Scientist: The target is an acyl carrier protein from Streptosporangiaceae.

Target sequence: MNTAVHPKIAAILRRIGQLPESTEITPGQKLQDDLGIDSLKLIDVVVNVEEELGVVLDDEDIHGFGTVGDIDRYVAGLTGS

Starting nanobody, numbered sequentially: QVKLEESGGGSVQAGGSLRLSCAASGHYFRYALVGWFRQVPGKEREGVARILTSNGRTWYADSVRDRFTISQDNAKNTVYLQMNSLKLEDTAIYYCTLLFVDPDSGGELATVWGQGTQVTVSS

In silico complex, binder last:
Amino acid sequence: MNTAVHPKIAAILRRIGQLPESTEITPGQKLQDDLGIDSLKLIDVVVNVEEELGVVLDDEDIHGFGTVGDIDRYVAGLTGS
Amino acid sequence: QVKLEESGGGSVQAGGSLRLSCAASGHYFRYALVGWFRQVPGKEREGVARILTSNGRTWYADSVRDRFTISQDNAKNTVYLQMNSLKLEDTAIYYCTLLFVDPDSGGELATVWGQGTQVTVSS
């Protein structure tokens, strides 16, 4: 079982959420309630993920992103194929 | 309510070009992630290209990089997909999407999809 978040995703979340670099990013954290990632910031997260990881995220799946783990697992599925 | 008007599809011979247009109604265009996805019947939908309308940053799937160009005209609330050097495998239904923050929903993220535009490339 892999509970670690992709380092690039964690860095993006810290940067967009304006969080200290020392902030632990874990899969169970809620994007809005725990990290302060509101809808506008989530658009920025998506853009940075697409650019840095070379993927295009499906808009219908983005709506389901409530936790860090939701993003991490979704992107892993795209890059692992 | 935000709506998308798609146009520009059709049939073309391999090596040819088409330009797709996606016009959005309303004031949400400047803070939106606009893109095209495509789907061949019986296959999973795949992303083609994206543009962030606030600053014009663009992204492309590897299969279309250097052949397709996404661009915007903010005065017309319209995004364009210029498709050059078309190949048989580009045949699909192309869907424009708009991902934006809907102020009427308390600032929730919302998506609008176009009706789909057929692109057919023949030899």

Colleague: All structures and binding changes here come from a model's assessment of each variant's interface, not from measurement.

Scientist: What do p.Tyr31Lys and p.Ala32Asn do in the nanobody's CDR1?

Colleague: Computed binding goes up, making this candidate the current lead. Tyr31 only grazes target Ile43, whereas Lys31 rests against target Leu40 and forms a salt bridge with Asp44. Neither Ala32 nor Asn32 makes a steady contact. The new charge pairing plausibly helps, though the changes arrive together.

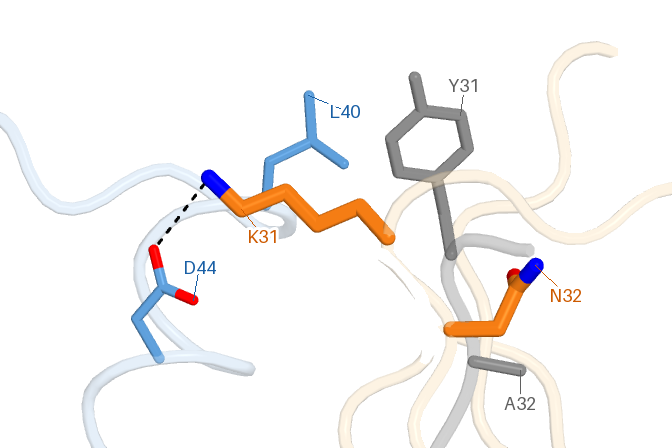
Changes p.Tyr31Lys and p.Ala32Asn near target Leu40 and Asp44, with old side chains gray, new ones orange and target residues blue. Throughout, dashed lines are the polar contacts of just the one model drawn; the discussion ignores those that don't recur across predictions.

Scientist: How about p.Thr97His with p.Ala110His in CDR3?

Colleague: The predicted effect is strongly negative. In the current lead, Thr97 hydrogen-bonds to target Asp59 and Ala110 brushes His63. The candidate has no reliable pose, perhaps because the histidine rings need more room.

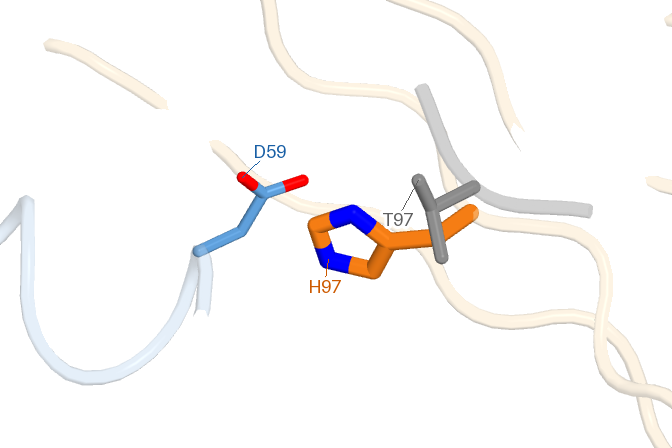
Change p.Thr97His beside target Asp59.

Scientist: And p.Arg57Thr in CDR2?

Colleague: Computed binding goes down sharply. Arg57 hydrogen-bonds to target Asn48 and forms a salt bridge with Glu51. Threonine, apparently too short, replaces these with no lasting contact.

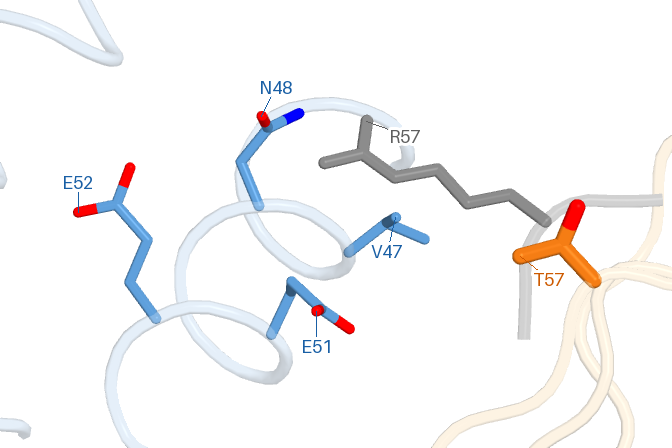
Change p.Arg57Thr near target Val47, Asn48 and Glu51.

Scientist: What happens with p.Val101Leu in CDR3?

Colleague: It has a large negative predicted effect. Val101 sits against target Ser39 and Leu40, and with leucine the model cannot place the nanobody confidently. Both side chains are hydrophobic, so size or branching may be what matters.

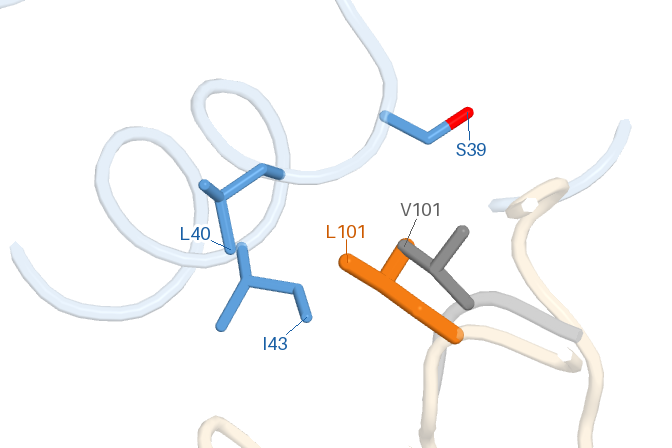
Change p.Val101Leu near target Ser39, Leu40 and Ile43.

Scientist: Further along that loop, p.Gly107Leu?

Colleague: Computed binding goes up, and Leu107 joins the current lead. Either residue hydrogen-bonds to target Ser39 through its backbone, while nanobody Arg50 loses its packing against target Glu50. The contacts don't explain the gain, though leucine might restrict the loop's flexibility.

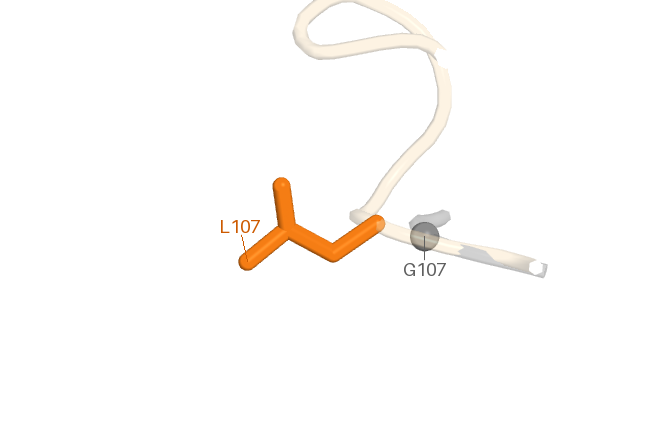
Change p.Gly107Leu, with no target residue close enough to draw.

Scientist: What about p.Leu107Ala together with p.Leu109Thr?

Colleague: The predicted effect is heavily negative. The current lead has Leu107's backbone bond to target Ser39 and Leu109's hydrophobic contact with Ile43, but the candidate's pose is uncertain. Alanine could keep a backbone bond, so the smaller, more polar Thr109 is a suspect, although neither change is isolated.

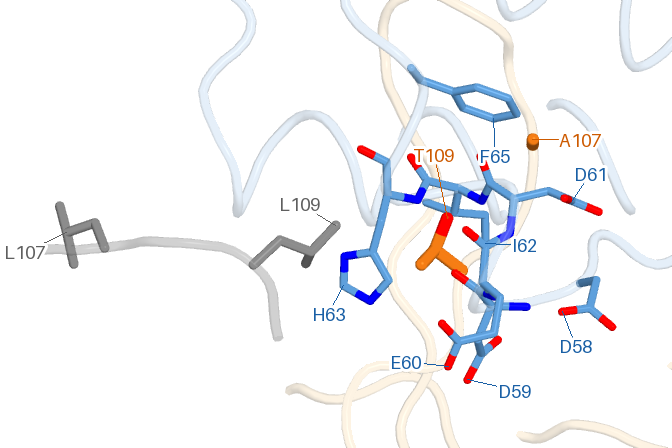
Changes p.Leu107Ala and p.Leu109Thr laid onto the earlier pose, near target Asp59, Ile62 and His63.

Scientist: Back in CDR1, how does p.Asn32Ser fare?

Colleague: Computed binding goes down. Asn32 lightly touches target Ile43 in the current lead, while serine makes no steady contact, and nanobody Arg50 regains its packing on target Glu50. Such small shifts hardly explain the loss, but Asn32 stays.

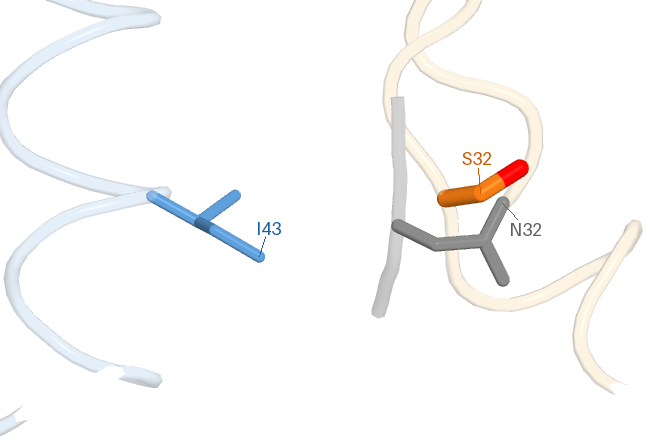
Change p.Asn32Ser beside target Ile43.

Scientist: Suppose CDR2 takes p.Arg57Leu and p.Trp59Pro.

Colleague: The predicted effect is positive, and both enter the current lead. Leu57 trades arginine's salt bridge with target Glu51 for packing against Val47 and Glu51. Pro59 keeps tryptophan's contacts with target Glu50 and Glu51 and adds Val47. Elsewhere, nanobody Arg50 packs against target Glu50 again, and Leu109 picks up Ser39. Covering hydrophobic Val47 may compensate for the lost charge pair, something Thr57 does not offer, but the credit belongs to the changes jointly.

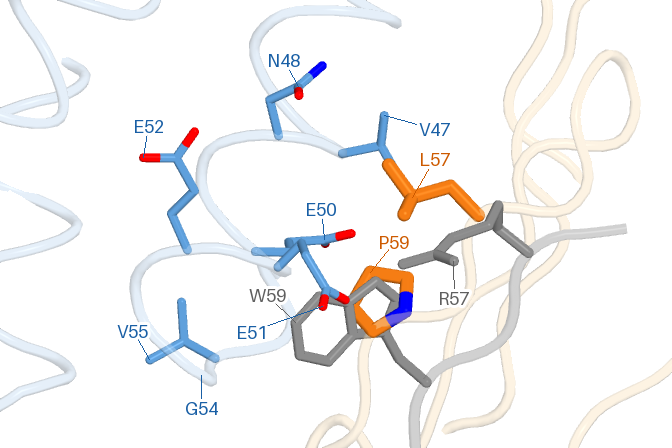
Changes p.Arg57Leu and p.Trp59Pro near target Val47, Glu50 and Glu51.

Scientist: What follows from p.Arg50Gln in CDR2 and p.Thr111Glu in CDR3?

Colleague: A steep drop in computed binding, with no dependable pose. Arg50 forms salt bridges with target Glu50 and Asp59, packs against Glu50 and Val56, and hydrogen-bonds to the target's Leu57 backbone. Nanobody Thr111 rests on Asp59 and hydrogen-bonds to His63. Removing a positive charge and adding a negative one probably suits this acidic surface poorly.

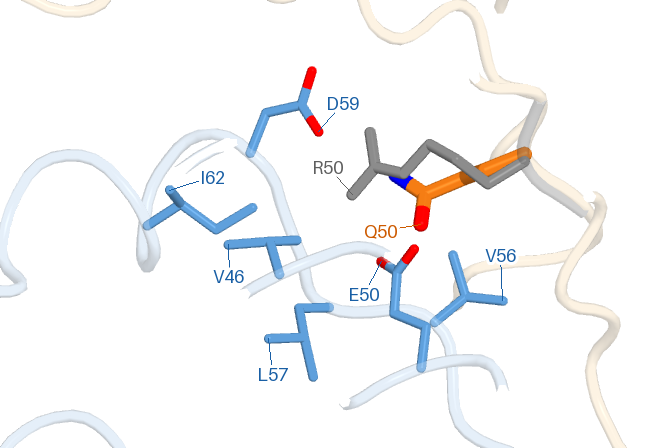
Change p.Arg50Gln laid onto the earlier pose, near target Glu50, Val56, Leu57 and Asp59.

Scientist: And p.Leu57His with p.Thr97Asn?

Colleague: Their predicted effect is negative. His57 packs against and hydrogen-bonds to target Glu51 but gives up leucine's contact with Val47. Asn97 merely skims target Asp59, losing threonine's hydrogen bond, and nanobody Leu99 comes off target Ile62. The new bond seemingly cannot offset those losses.

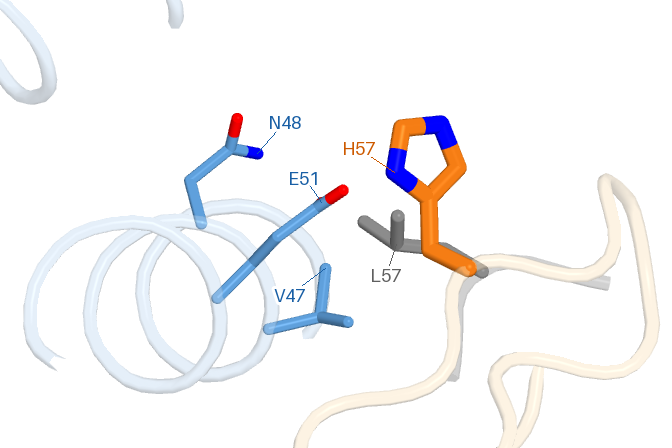
Change p.Leu57His near target Val47, Asn48 and Glu51.

Scientist: What does p.Thr111His do alone?

Colleague: Computed binding goes down. Histidine keeps the contact with target Asp59 and the hydrogen bond to His63, and adds packing against Glu60 and His63. However, nanobody Leu109 loses target Ser39. The larger ring may nudge the loop, so extra contacts at one position need not help overall.

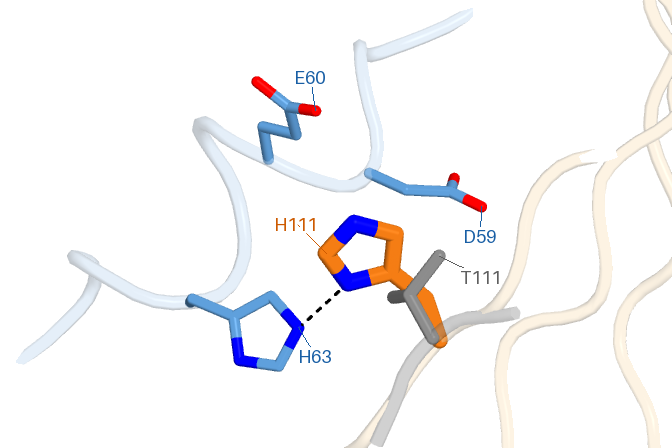
Change p.Thr111His near target Asp59, Glu60 and His63.

Scientist: How about p.Leu33Asn in CDR1 with p.Thr111Val?

Colleague: The predicted effect is markedly negative, and the pose becomes unreliable. Leu33 lies against target Ile43, Val46 and Val47, a hydrophobic patch ill suited to polar asparagine. Valine matches threonine's shape but lacks a hydroxyl to bond with target His63. Either change could be responsible.

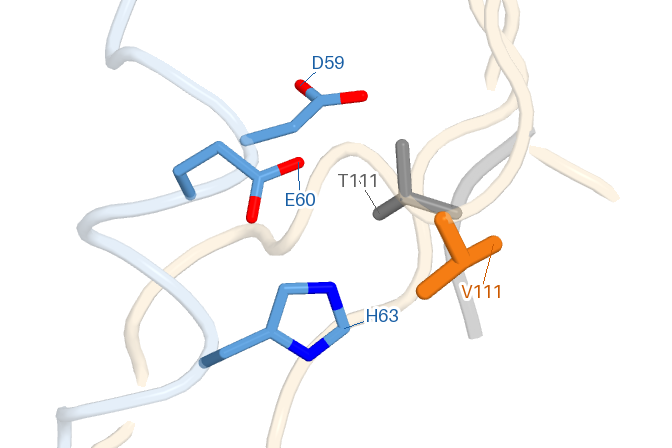
Change p.Thr111Val laid onto the earlier pose, near target Asp59, Glu60 and His63.

Scientist: And p.Leu33Arg alongside p.Leu99Phe in CDR3?

Colleague: Computed binding goes far down, with no convincing placement of the nanobody. Arginine would bring a charge to Leu33's hydrophobic patch, and phenylalanine could be too bulky where Leu99 meets target Ile62.

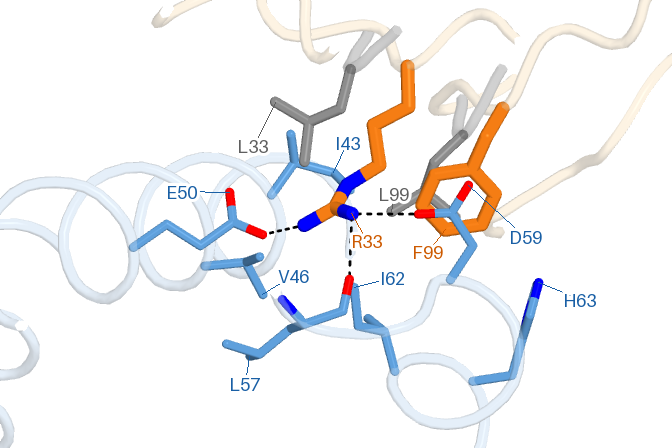
Changes p.Leu33Arg and p.Leu99Phe near target Ile43, Val46 and Ile62.

Scientist: What comes of p.Pro59Glu with p.Glu108Arg?

Colleague: A large negative predicted effect, and an unresolved pose. Glutamate in Pro59's place would face target Glu50 and Glu51, inviting repulsion. Glu108, in CDR3, scarcely contacts target Ser39, though its charge reversal could also contribute.

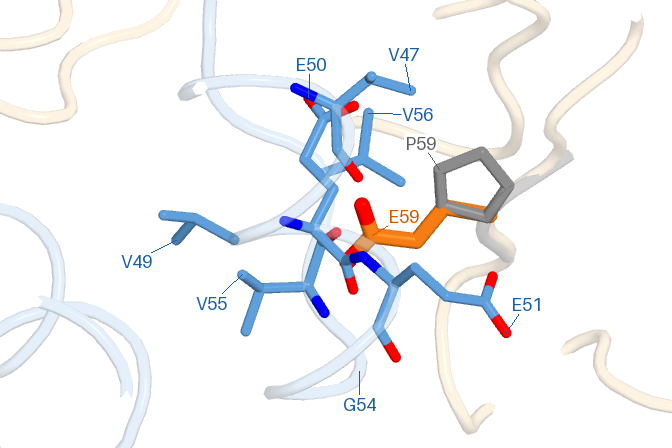
Change p.Pro59Glu laid onto the earlier pose, near target Val47, Glu50 and Glu51.

Scientist: Within CDR3, what about p.Phe100Leu and p.Thr111Leu?

Colleague: Computed binding goes down a long way. Position 100 only grazes target Ile43 with either residue. Leu111 packs against target Asp59 and Glu60 but loses the His63 hydrogen bond, and nanobody Lys31 loses contact with Ile43. The missing bond may matter, as might a structural role for Phe100.

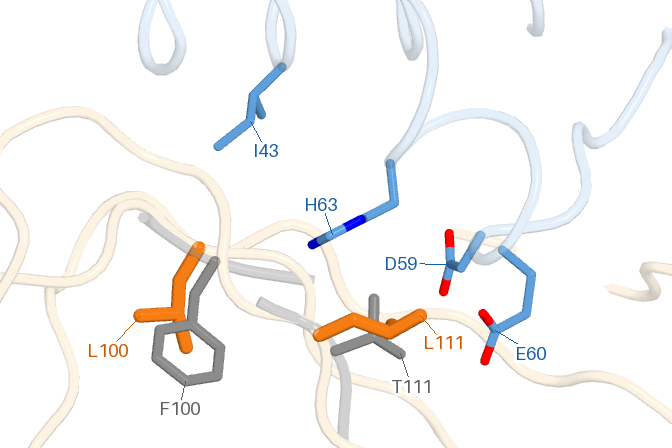
Changes p.Phe100Leu and p.Thr111Leu near target Ile43, Asp59, Glu60 and His63.

Scientist: And p.Pro59Ser with p.Leu109Lys?

Colleague: The predicted effect is strongly negative, leaving no trustworthy pose. Pro59 covers target Val47, Glu50 and Glu51, while Leu109 meets Ser39 and Ile43. Putting polar or charged groups against Val47 and Ile43 plausibly undermines both contacts.

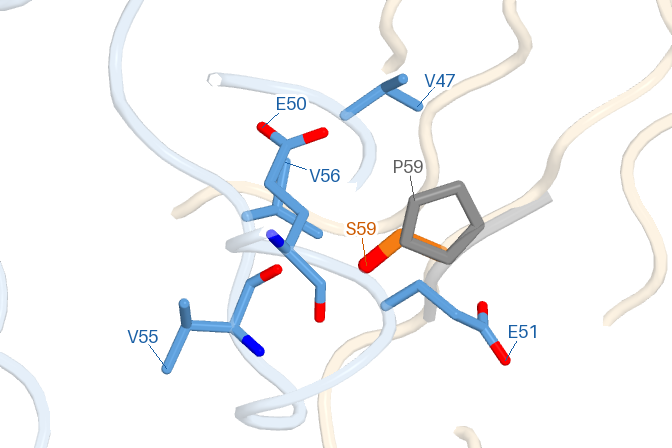
Change p.Pro59Ser laid onto the earlier pose, near target Val47, Glu50 and Glu51.

Scientist: How do p.Arg50Trp and p.Thr111Ile fare?

Colleague: Down goes computed binding, by a wide margin, and the pose is uncertain. Tryptophan cannot reproduce arginine's salt bridges to target Glu50 and Asp59, and isoleucine's side chain cannot hydrogen-bond to His63. Both losses probably count.

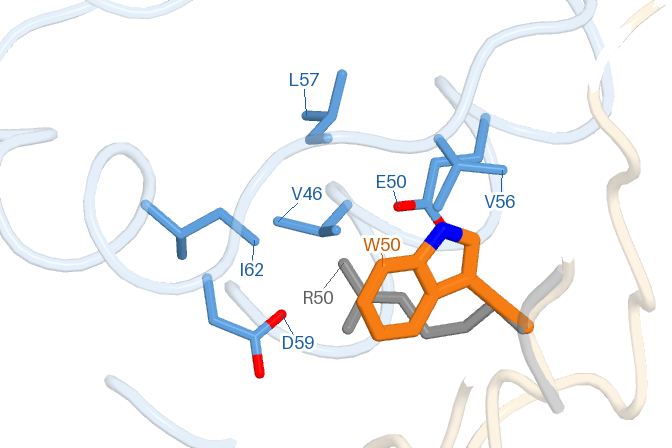
Change p.Arg50Trp laid onto the earlier pose, near target Glu50, Val56, Leu57 and Asp59.

Scientist: Which design comes out best overall?

Colleague: The one carrying p.Tyr31Lys, p.Ala32Asn, p.Arg57Leu, p.Trp59Pro and p.Gly107Leu. Its computed binding is far above the start's, and its interface is confidently predicted.

Final sequence: QVKLEESGGGSVQAGGSLRLSCAASGHYFRKNLVGWFRQVPGKEREGVARILTSNGLTPYADSVRDRFTISQDNAKNTVYLQMNSLKLEDTAIYYCTLLFVDPDSGLELATVWGQGTQVTVSS

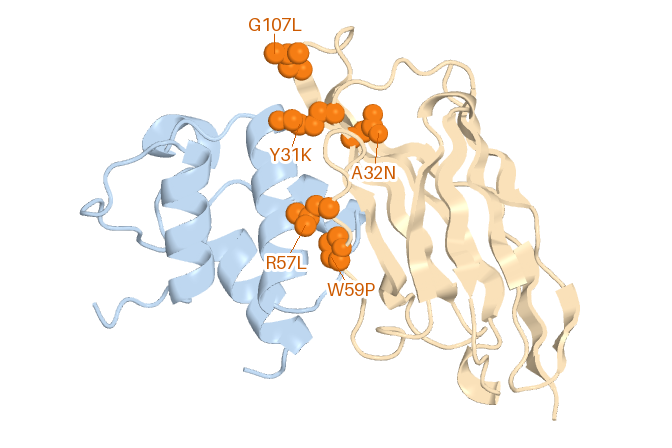
The final complex, target pale blue and nanobody pale orange, with side chains that differ from the start as orange spheres.

Scientist: So what does this target want from a binder?

Colleague: The predictions favor nonpolar packing flanked by complementary charges. Nanobody Leu33, Leu52, Leu57, Pro59 and Leu109 cover the patch formed by target Ile43, Val46 and Val47. Nanobody Val101 meets target Leu40, and Leu99 meets Ile62. Positive side chains answer the target's acids: Lys31 pairs with Asp44, Arg50 with Glu50 and Asp59, and Arg45 with Asp58.

Small hydroxyl-bearing residues suit nanobody positions 97 and 111, bonding to target Asp59 and His63. Asn32 and Leu107 are preferred for less obvious reasons. In the framework, Phe37 packs against target residues 56 to 58 and Trp113 bonds to Glu60, though neither is varied.

The predictions argue against enlarging Val101 to leucine, shortening position 57 to threonine or putting histidine at 111. Less certainly, because the changes come in pairs, they discourage polar residues at 33 and 109, acids facing the acidic surface, and giving up Arg50.